# Design review: a minibinder for a VRR-NUC domain-containing protein

A tryptophan on a strand of the target, a VRR-NUC domain-containing protein, presents its broad ring at the site considered here. The site also holds a second tryptophan, several methionines and a number of charged side chains.

Target sequence: MRESQIEKALVQQVKALGGEVRKVKWIGRNSAPDRLVMIKGNSFWAELKAPGEKPTPAQAREHERMRNMGQRIEVIDSIEQIQDLLK

The binder has 85 residues and meets the target with helices, loops and a short strand.

Starting sequence: SPPPKTPEEAAEQLRRLARALGLPGLLPLADLHVFLTRRNNVYPPDDPDDPEAEEARRIPARYARRAARHGLIIEPAPGSPPPNG

Co-folded model of the target and the binder:
């Protein structure tokens, strides 16, 4: 399974629930999450990974910084996670 | 922190992030979030000749252009139908 299959599943499931996914490139911040999921009047940032891959140490530090500022950050490395994340 | 109760509260969390990181490009993203949530308008309306429908398709692009001036590139995710207009 590849990261692109996970992305396709995420986009399809979010769209089915009336939401929106945007790809976000942060110029000058290489370790920030690169997807914003907007759903049910709320949002979370997603970091997509191939199965079993983990965030790099730099990504993990940036995720924790953003969580400390009130952001919800989700690392997604399987299609099976998605349904629970969108509840 | 408690989950936001409204799209405006969710957008305010993004605005707090913009201020904390010094990244003004997140402000148009917060506006885009409110717009999309209120309109629930991920896709163009059914009538391509309706001027309000055409404007609704262009509003996300305006926010994306504003964000890009401040170093935040916002694109539709792969598999989303691109609006044309």
């Amino acid at each position: 399974m590849r990261e692109s299959q996970i992305e396709k599943a995420l986009v399809q499931q979010v769209k089915a629930l009336g939401g929106e996914v945007r790809k976000v490139k942060w110029i000058g911040r290489n370790s920030a999450p690169d997807r914003l999921v907007m759903i049910k009047g709320n949002s979370f940032w997603a970091e997509l990974k191939a199965p079993g891959e983990k965030p790099t140490p730099a990504q993990a530090r940036e995720h924790e910084r953003m969580r400390n500022m009130g952001q919800r950050i989700e690392v997604i490395d399987s299609i099976e996670q998605i349904q629970d994340l969108l509840k | 922190s408690p989950p936001p109760k409204t799209p405006e509260e969710a957008a305010e969390q993004l605005r707090r992030l913009a201020r904390a990181l010094g990244l003004p490009g997140l402000l148009p993203l917060a506006d885009l979030h409110v717009f999309l949530t209120r309109r629930n308008n991920v896709y163009p309306p059914d009538d391509p000749d309706d001027p309000e429908a055409e404007e609704a398709r262009r509003i996300p692009a305006r926010y994306a252009r504003r964000a890009a001036r401040h170093g935040l590139i916002i694109e539709p995710a792969p598999g989303s139908p691109p609006p044309n207009g």

None of these binders has been made or assayed, and every structure and outcome is a computed prediction. All substitutions are in the binder, and each candidate is built from and compared with the running best, initially the starting design.

## 1. Position 26

Leucine 26, in the second helix, rests against target Trp26 and Trp45 and changes to lysine. Following this substitution, the complex is predicted to be far less stable. No reliable pose emerges, probably because a charged amine is costly to bury between the two rings. The starting design stays.

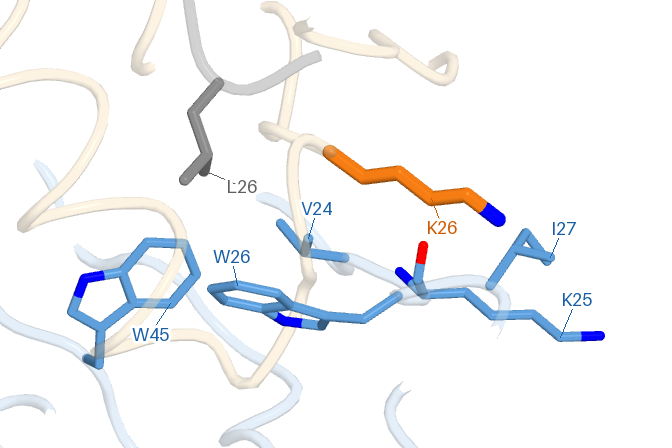
Leucine 26 to lysine on the earlier pose, with the old side chain gray, the new one orange and target residues, including Trp26 and Trp45, blue. The close-ups each come from a single predicted structure, whose polar contacts are dashed; some don't hold up in repeat predictions, and the text doesn't count them.

## 2. Positions 14 and 76

Leucine 14 to glutamine alters a first-helix contact with target Trp45, and proline 76 to isoleucine alters a loop residue grazing target Val21, Arg22 and Lys23. With both in place, predicted engagement is far worse than by the running best, and the pose is uncertain. A polar amide may cover the tryptophan poorly, or the loop may need proline's rigidity.

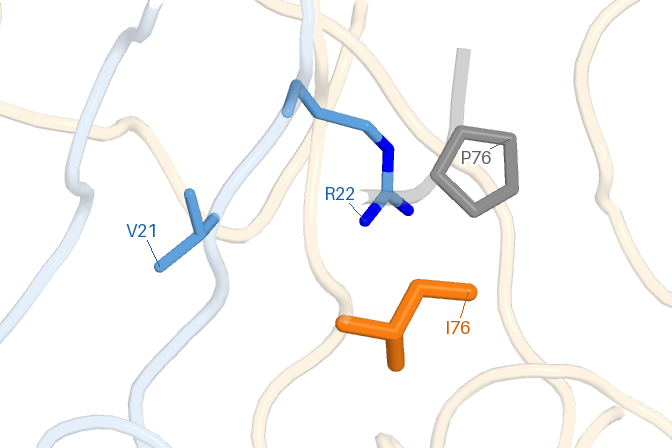
Proline 76 to isoleucine on the earlier pose, beside target Val21 and Arg22.

## 3. Position 23

Leucine 23 to valine shortens a loop side chain lying against target Trp26 and Arg29. Predicted binding improves greatly, and this candidate becomes the running best.

Val23 only brushes those residues, but binder Leu21 now reaches target Trp26. Binder Asn40 gains a hydrogen bond to target Glu20, and binder Glu75 settles against target Lys23, while binder Ala77 and Pro78 lose contacts. The smaller side chain may let its neighbours seat better around the tryptophan.

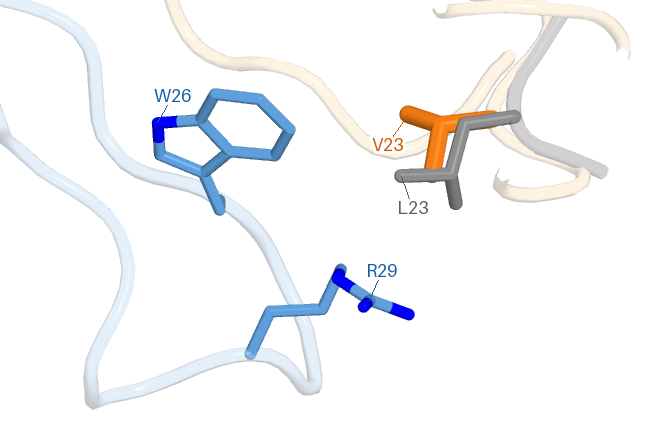
Leucine 23 to valine, beside target Trp26 and Arg29.

## 4. Positions 29 and 75

Leucine 29 to tyrosine enlarges a second-helix residue touching target Leu36 and Trp45. Glutamate 75 to alanine trims a loop residue that lies along target Lys23 and shares a backbone hydrogen bond with it. Following these substitutions, the modelled complex is far less stable, with no dependable pose. Crowding by tyrosine and lost packing at position 75 are both plausible causes.

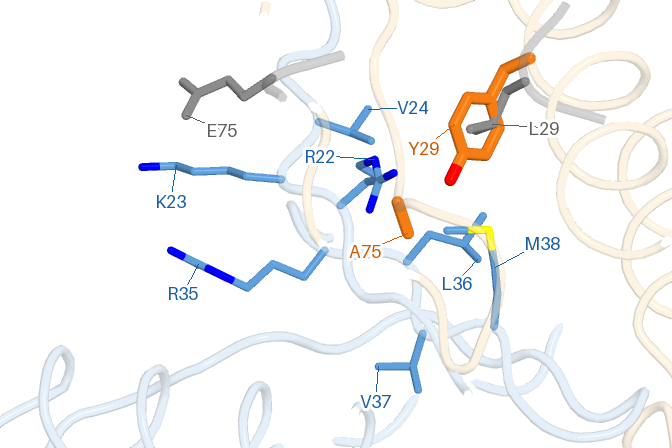
Leucine 29 to tyrosine and glutamate 75 to alanine on the earlier pose, near target Lys23, Leu36 and Met38.

## 5. Positions 37 and 60

Threonine 37 to methionine replaces a second-helix residue that skims target Gly41. Proline 60 to glutamate replaces a third-helix residue with no consistent target contact. With these in place, the target is predicted to be engaged better, and both are carried forward alongside Val23.

Met37 spreads across target Gly19, Glu20, Met38 and Ile39, and Glu60 forms a salt bridge with target Arg22. Binder His33 gains a hydrogen bond to target Ser43, and binder Pro45 and Asp46 meet target Lys15. Added packing, charge pairing and removal of a helical proline could each contribute.

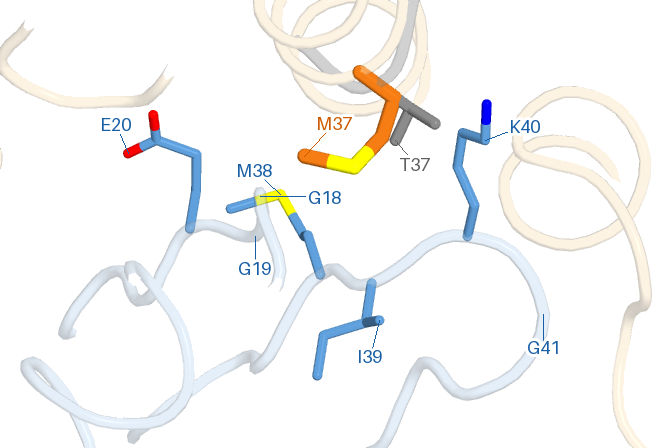
Threonine 37 to methionine, near target Gly19, Glu20, Met38 and Ile39.

## 6. Positions 46 and 72

Aspartate 46 to leucine changes a loop residue salt-bridged to target Lys15, and leucine 72 to aspartate changes a strand residue covering target Val24 and Trp26. Computed binding deteriorates sharply, leaving no trustworthy pose. A carboxylate against that nonpolar surface is a likely cause, though leucine also cannot keep the salt bridge.

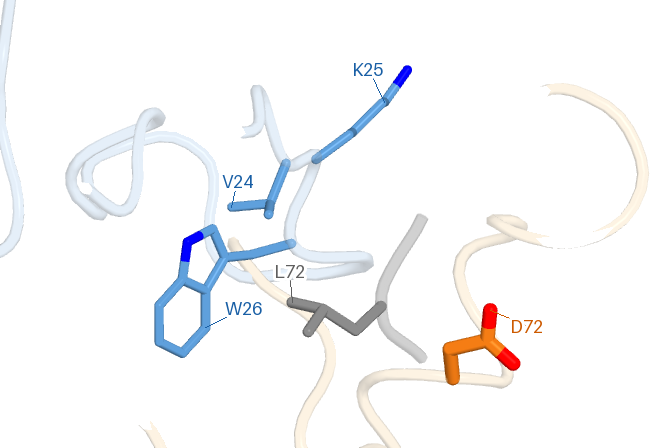
Leucine 72 to aspartate on the earlier pose, beside target Val24, Lys25 and Trp26.

## 7. Positions 73 and 77

Isoleucine 73 to alanine comes with alanine 77 to aspartate. The strand's Ile73 pairs backbones with target Lys25 and rests on it and target Ile27, while the loop's Ala77 grazes target Arg22. Following both substitutions, the complex is predicted to be much less stable. The binder shifts, neither new residue holds a contact, and contacts with target Met69, Gly18 and Lys15 are lost. Isoleucine's bulk may help hold the strand in position.

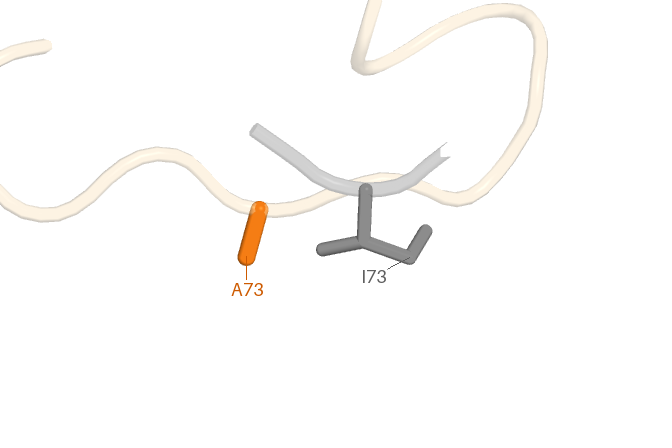
Isoleucine 73 to alanine, with the old binder laid onto the new pose.

## 8. Positions 10 and 17

Alanine 10 to leucine and leucine 17 to lysine both fall in the first helix, where Ala10 just reaches target Ser43 and Leu17 sits against target Met69 and Gln71. With the pair in place, modelled engagement is far worse and the binder cannot be placed reliably. Burying lysine beside methionine may be responsible, as may extra bulk at position 10.

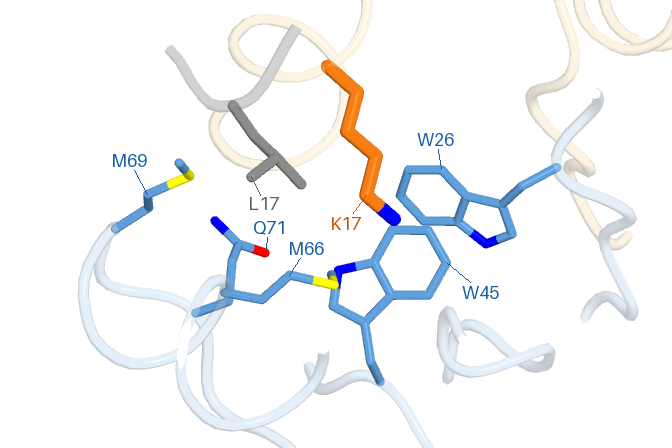
Leucine 17 to lysine on the earlier pose, near target Met66, Met69 and Gln71.

## 9. Positions 20 and 45

Alanine 20 to lysine changes a first-helix contact with target Met69, and proline 45 to alanine changes a loop contact with target Lys15 and Gly18. Predicted binding remains comparable, and neither is kept. Lys20 still touches the methionine, but Ala45 disengages and binder Asp46 loses its salt bridge, suggesting that this loop contributes little.

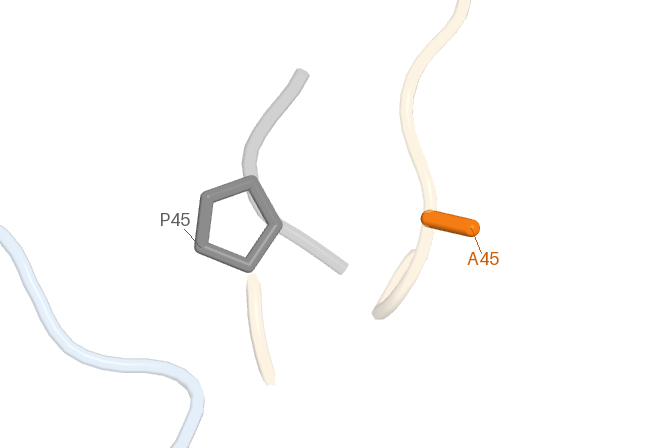
Proline 45 to alanine, with the old binder laid onto the new pose.

## 10. Positions 41 and 74

Asparagine 41 to serine shortens a second-helix residue hydrogen-bonded to target Lys40, and isoleucine 74 to serine shortens a strand residue lying on target Arg22. Following these substitutions, the computed complex is far less stable, its pose unresolved. Losing a branched, strand-favoring side chain is a plausible reason, although the two effects cannot be separated.

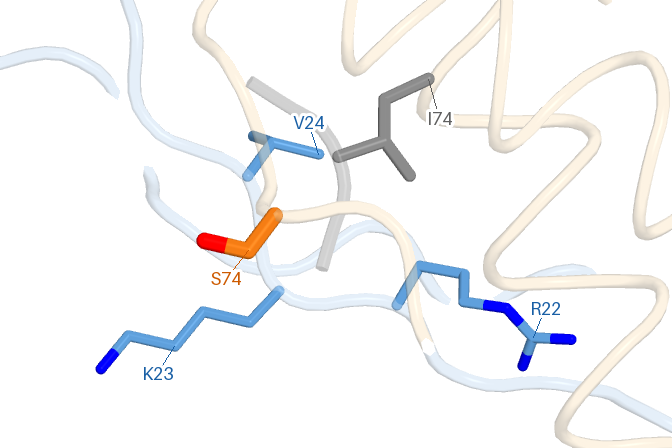
Isoleucine 74 to serine on the earlier pose, beside target Arg22, Lys23 and Val24.

## 11. Positions 17 and 71

Leucine 17 to isoleucine reshapes the contact with target Met69 and Gln71. Glycine 71 to isoleucine adds a side chain just before the strand, where the backbone hydrogen-bonds to target Ile27. With both in place, the target is predicted to be engaged far worse, and no clear pose results. The loop may need glycine's backbone freedom, or isoleucine's branching may fit the helix poorly.

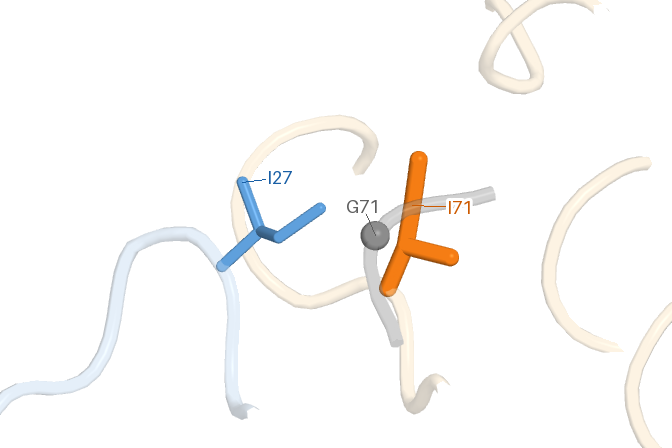
Glycine 71 to isoleucine, beside target Ile27.

## 12. Positions 13 and 78

Glutamine 13 to asparagine alters a first-helix residue whose backbone hydrogen-bonds to target Gln71, and proline 78 to aspartate alters a loop contact with target Val11. Modelled binding stays about level, so the running best stands. Asn13 keeps the bond, as suits a backbone interaction, and Asp78 brushes target Glu7. Binder Ala77 gains contact with target Val21, perhaps offsetting packing lost at binder Pro45 and Asp46.

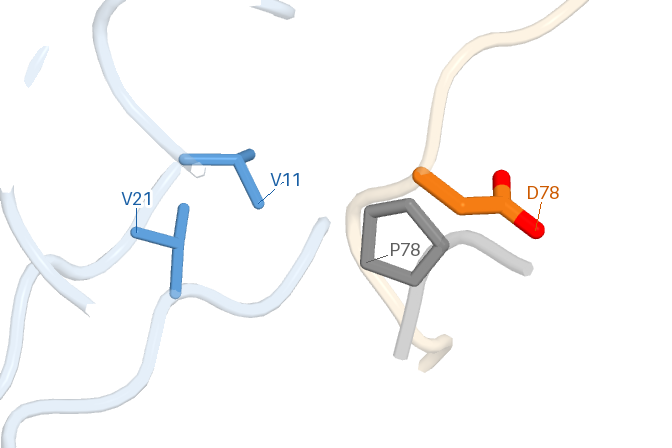
Proline 78 to aspartate, near target Val11 and Val21.

## 13. Position 75

Glutamate 75 to aspartate removes one methylene from the residue that pairs backbones with target Lys23 and lies against it. Following this substitution, the predicted complex is far less stable and has no reliable pose. Since the charge is unchanged, side-chain reach or aspartate's weaker preference for an extended backbone probably matters. Lost reach would also fit the alanine in candidate 4.

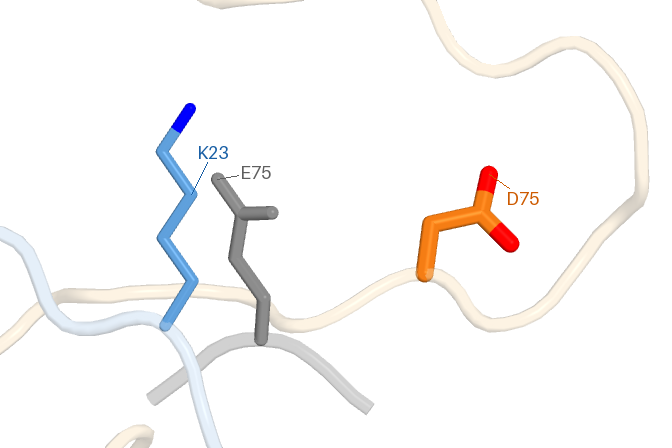
Glutamate 75 to aspartate on the earlier pose, beside target Lys23.

## 14. Positions 26 and 78

Leucine 26 to methionine changes the contact with target Trp26 and Trp45, and proline 78 to glutamine changes the one with target Val11. With these in place, computed engagement is worse than by the running best.

Met26 still meets both rings, while Gln78 hardly reaches the valine. Binder Pro7 and Ala77 gain contacts, but binder His33 loses its hydrogen bond and binder Pro45 its packing. Flexible methionine may fit less snugly than leucine, though glutamine could share the cost.

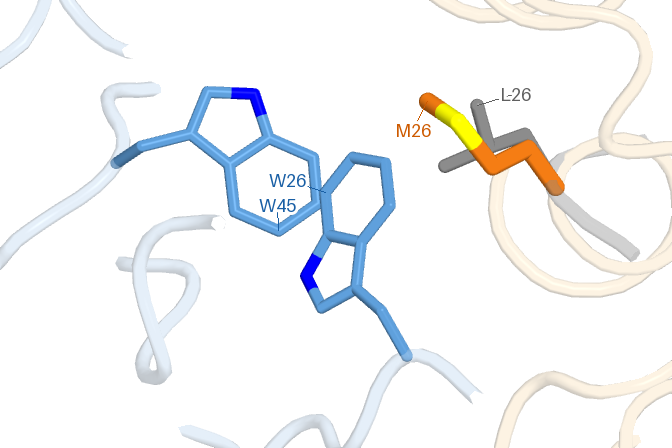
Leucine 26 to methionine, beside target Trp26 and Trp45.

## 15. Position 7

Proline 7 to aspartate puts a charge early in the first helix, at a glancing contact with target Lys40. Predicted binding remains comparable, and the substitution is not kept. Asp7 makes the same faint contact without a salt bridge, so it is probably too peripheral to matter.

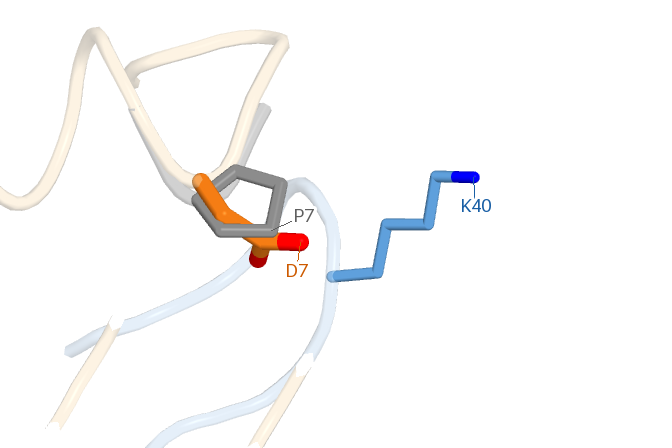
Proline 7 to aspartate, near target Lys40.

## 16. Position 33

Histidine 33 to tyrosine enlarges a second-helix ring that touches target Met38 and hydrogen-bonds to target Ser43. Following the substitution, the modelled complex is about equally stable, and histidine stays. Tyr33 lies against both residues and hydrogen-bonds to the backbone of target Ile39, apparently an even exchange.

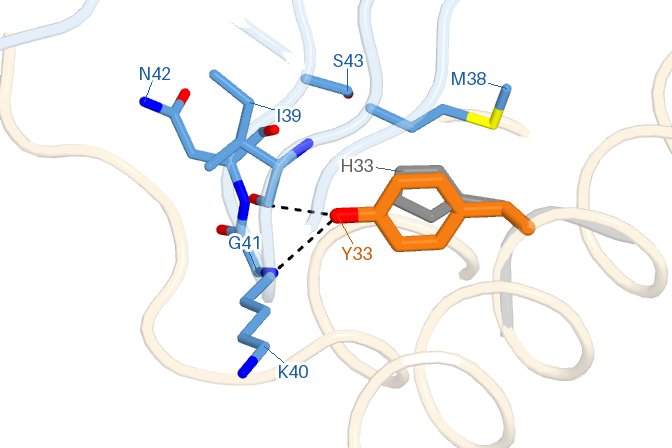
Histidine 33 to tyrosine, near target Met38, Ile39 and Ser43.

## 17. Positions 75 and 78

Glutamate 75 to asparagine and proline 78 to isoleucine change the loop's contacts with target Lys23 and Val11, respectively. With both in place, predicted engagement is far worse and the pose is indeterminate. Asparagine is the likelier cause, since the similarly short aspartate is damaging alone, but isoleucine may contribute.

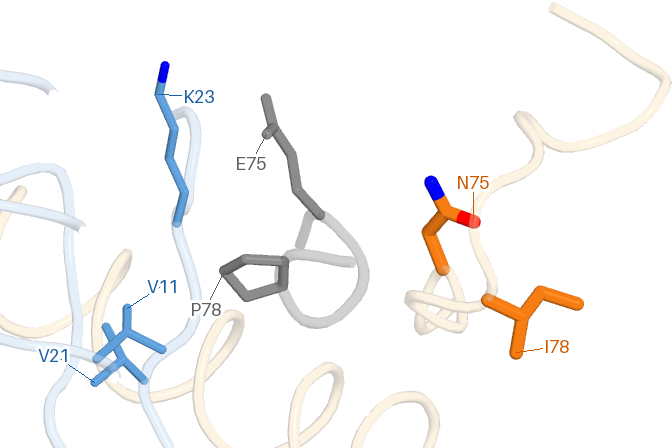
Glutamate 75 to asparagine and proline 78 to isoleucine on the earlier pose, near target Val11, Val21 and Lys23.

## 18. Position 5

Lysine 5 to glutamate reverses a charge in the opening loop, which skims target Gly41. Computed binding is essentially unchanged, and lysine is retained. Glu5 only brushes target Lys40 and Gly41, presumably remaining too exposed to solvent for its charge to count.

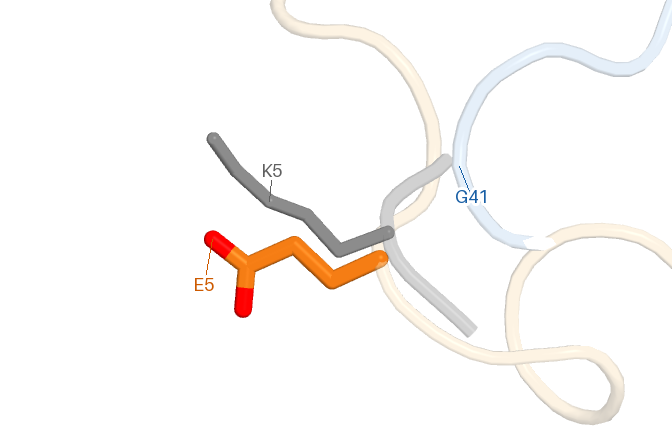
Lysine 5 to glutamate, near target Gly41.

## 19. Position 73

Isoleucine 73 to threonine places a smaller, polar side chain where the strand pairs with target Lys25 and covers it and target Ile27. Following this substitution, the complex is predicted to be far less stable, with no credible pose. Threonine keeps the branching that strands favor, so nonpolar bulk appears to be what is missing, as with the alanine in candidate 7.

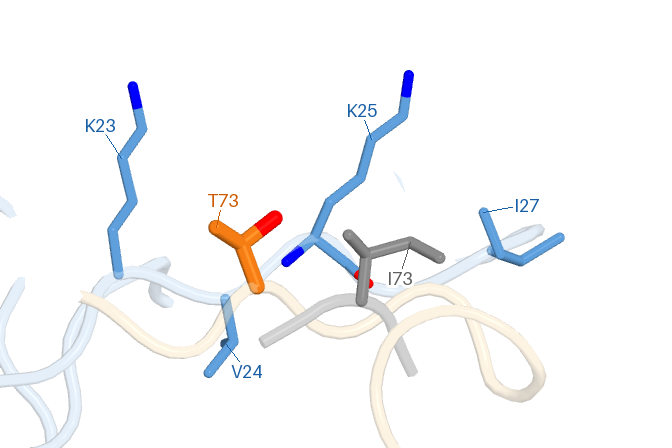
Isoleucine 73 to threonine on the earlier pose, beside target Lys25 and Ile27.

## The overall best

Candidate 5 is the best design, combining leucine 23 to valine, threonine 37 to methionine and proline 60 to glutamate. It is predicted to bind far better than the start, and its interface is modelled with confidence.

Final sequence: SPPPKTPEEAAEQLRRLARALGVPGLLPLADLHVFLMRRNNVYPPDDPDDPEAEEARRIEARYARRAARHGLIIEPAPGSPPPNG

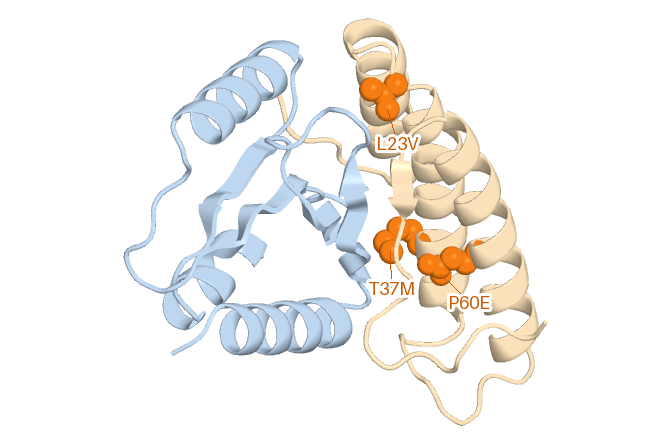
The final complex, with the target pale blue, the binder pale orange and side chains that differ from the start as orange spheres.

## What this target wants

The predictions favor nonpolar cover over target Trp26, Trp45 and Met69, supplied by binder leucines 14, 17, 21, 26, 29 and 72, with the smaller valine at 23. They also favor backbone pairing along target Lys23 to Ile27, with isoleucine's bulk at binder position 73 and glutamate's length at 75. Binder Gly71 and Ile74 are worth keeping, although their evidence, like that for leucines 14, 17, 29 and 72, comes from paired substitutions.

Around this core, the predictions favor binder Met37 near target Met38 together with binder Glu60 opposite target Arg22, and accept histidine or tyrosine at binder position 33. Binder positions 5, 7, 13, 20, 45 and 78 each tolerate at least one alternative. The changes to avoid, on these predictions, are charged or polar groups in the leucine patch, small or polar side chains on the strand, and a shorter side chain at position 75.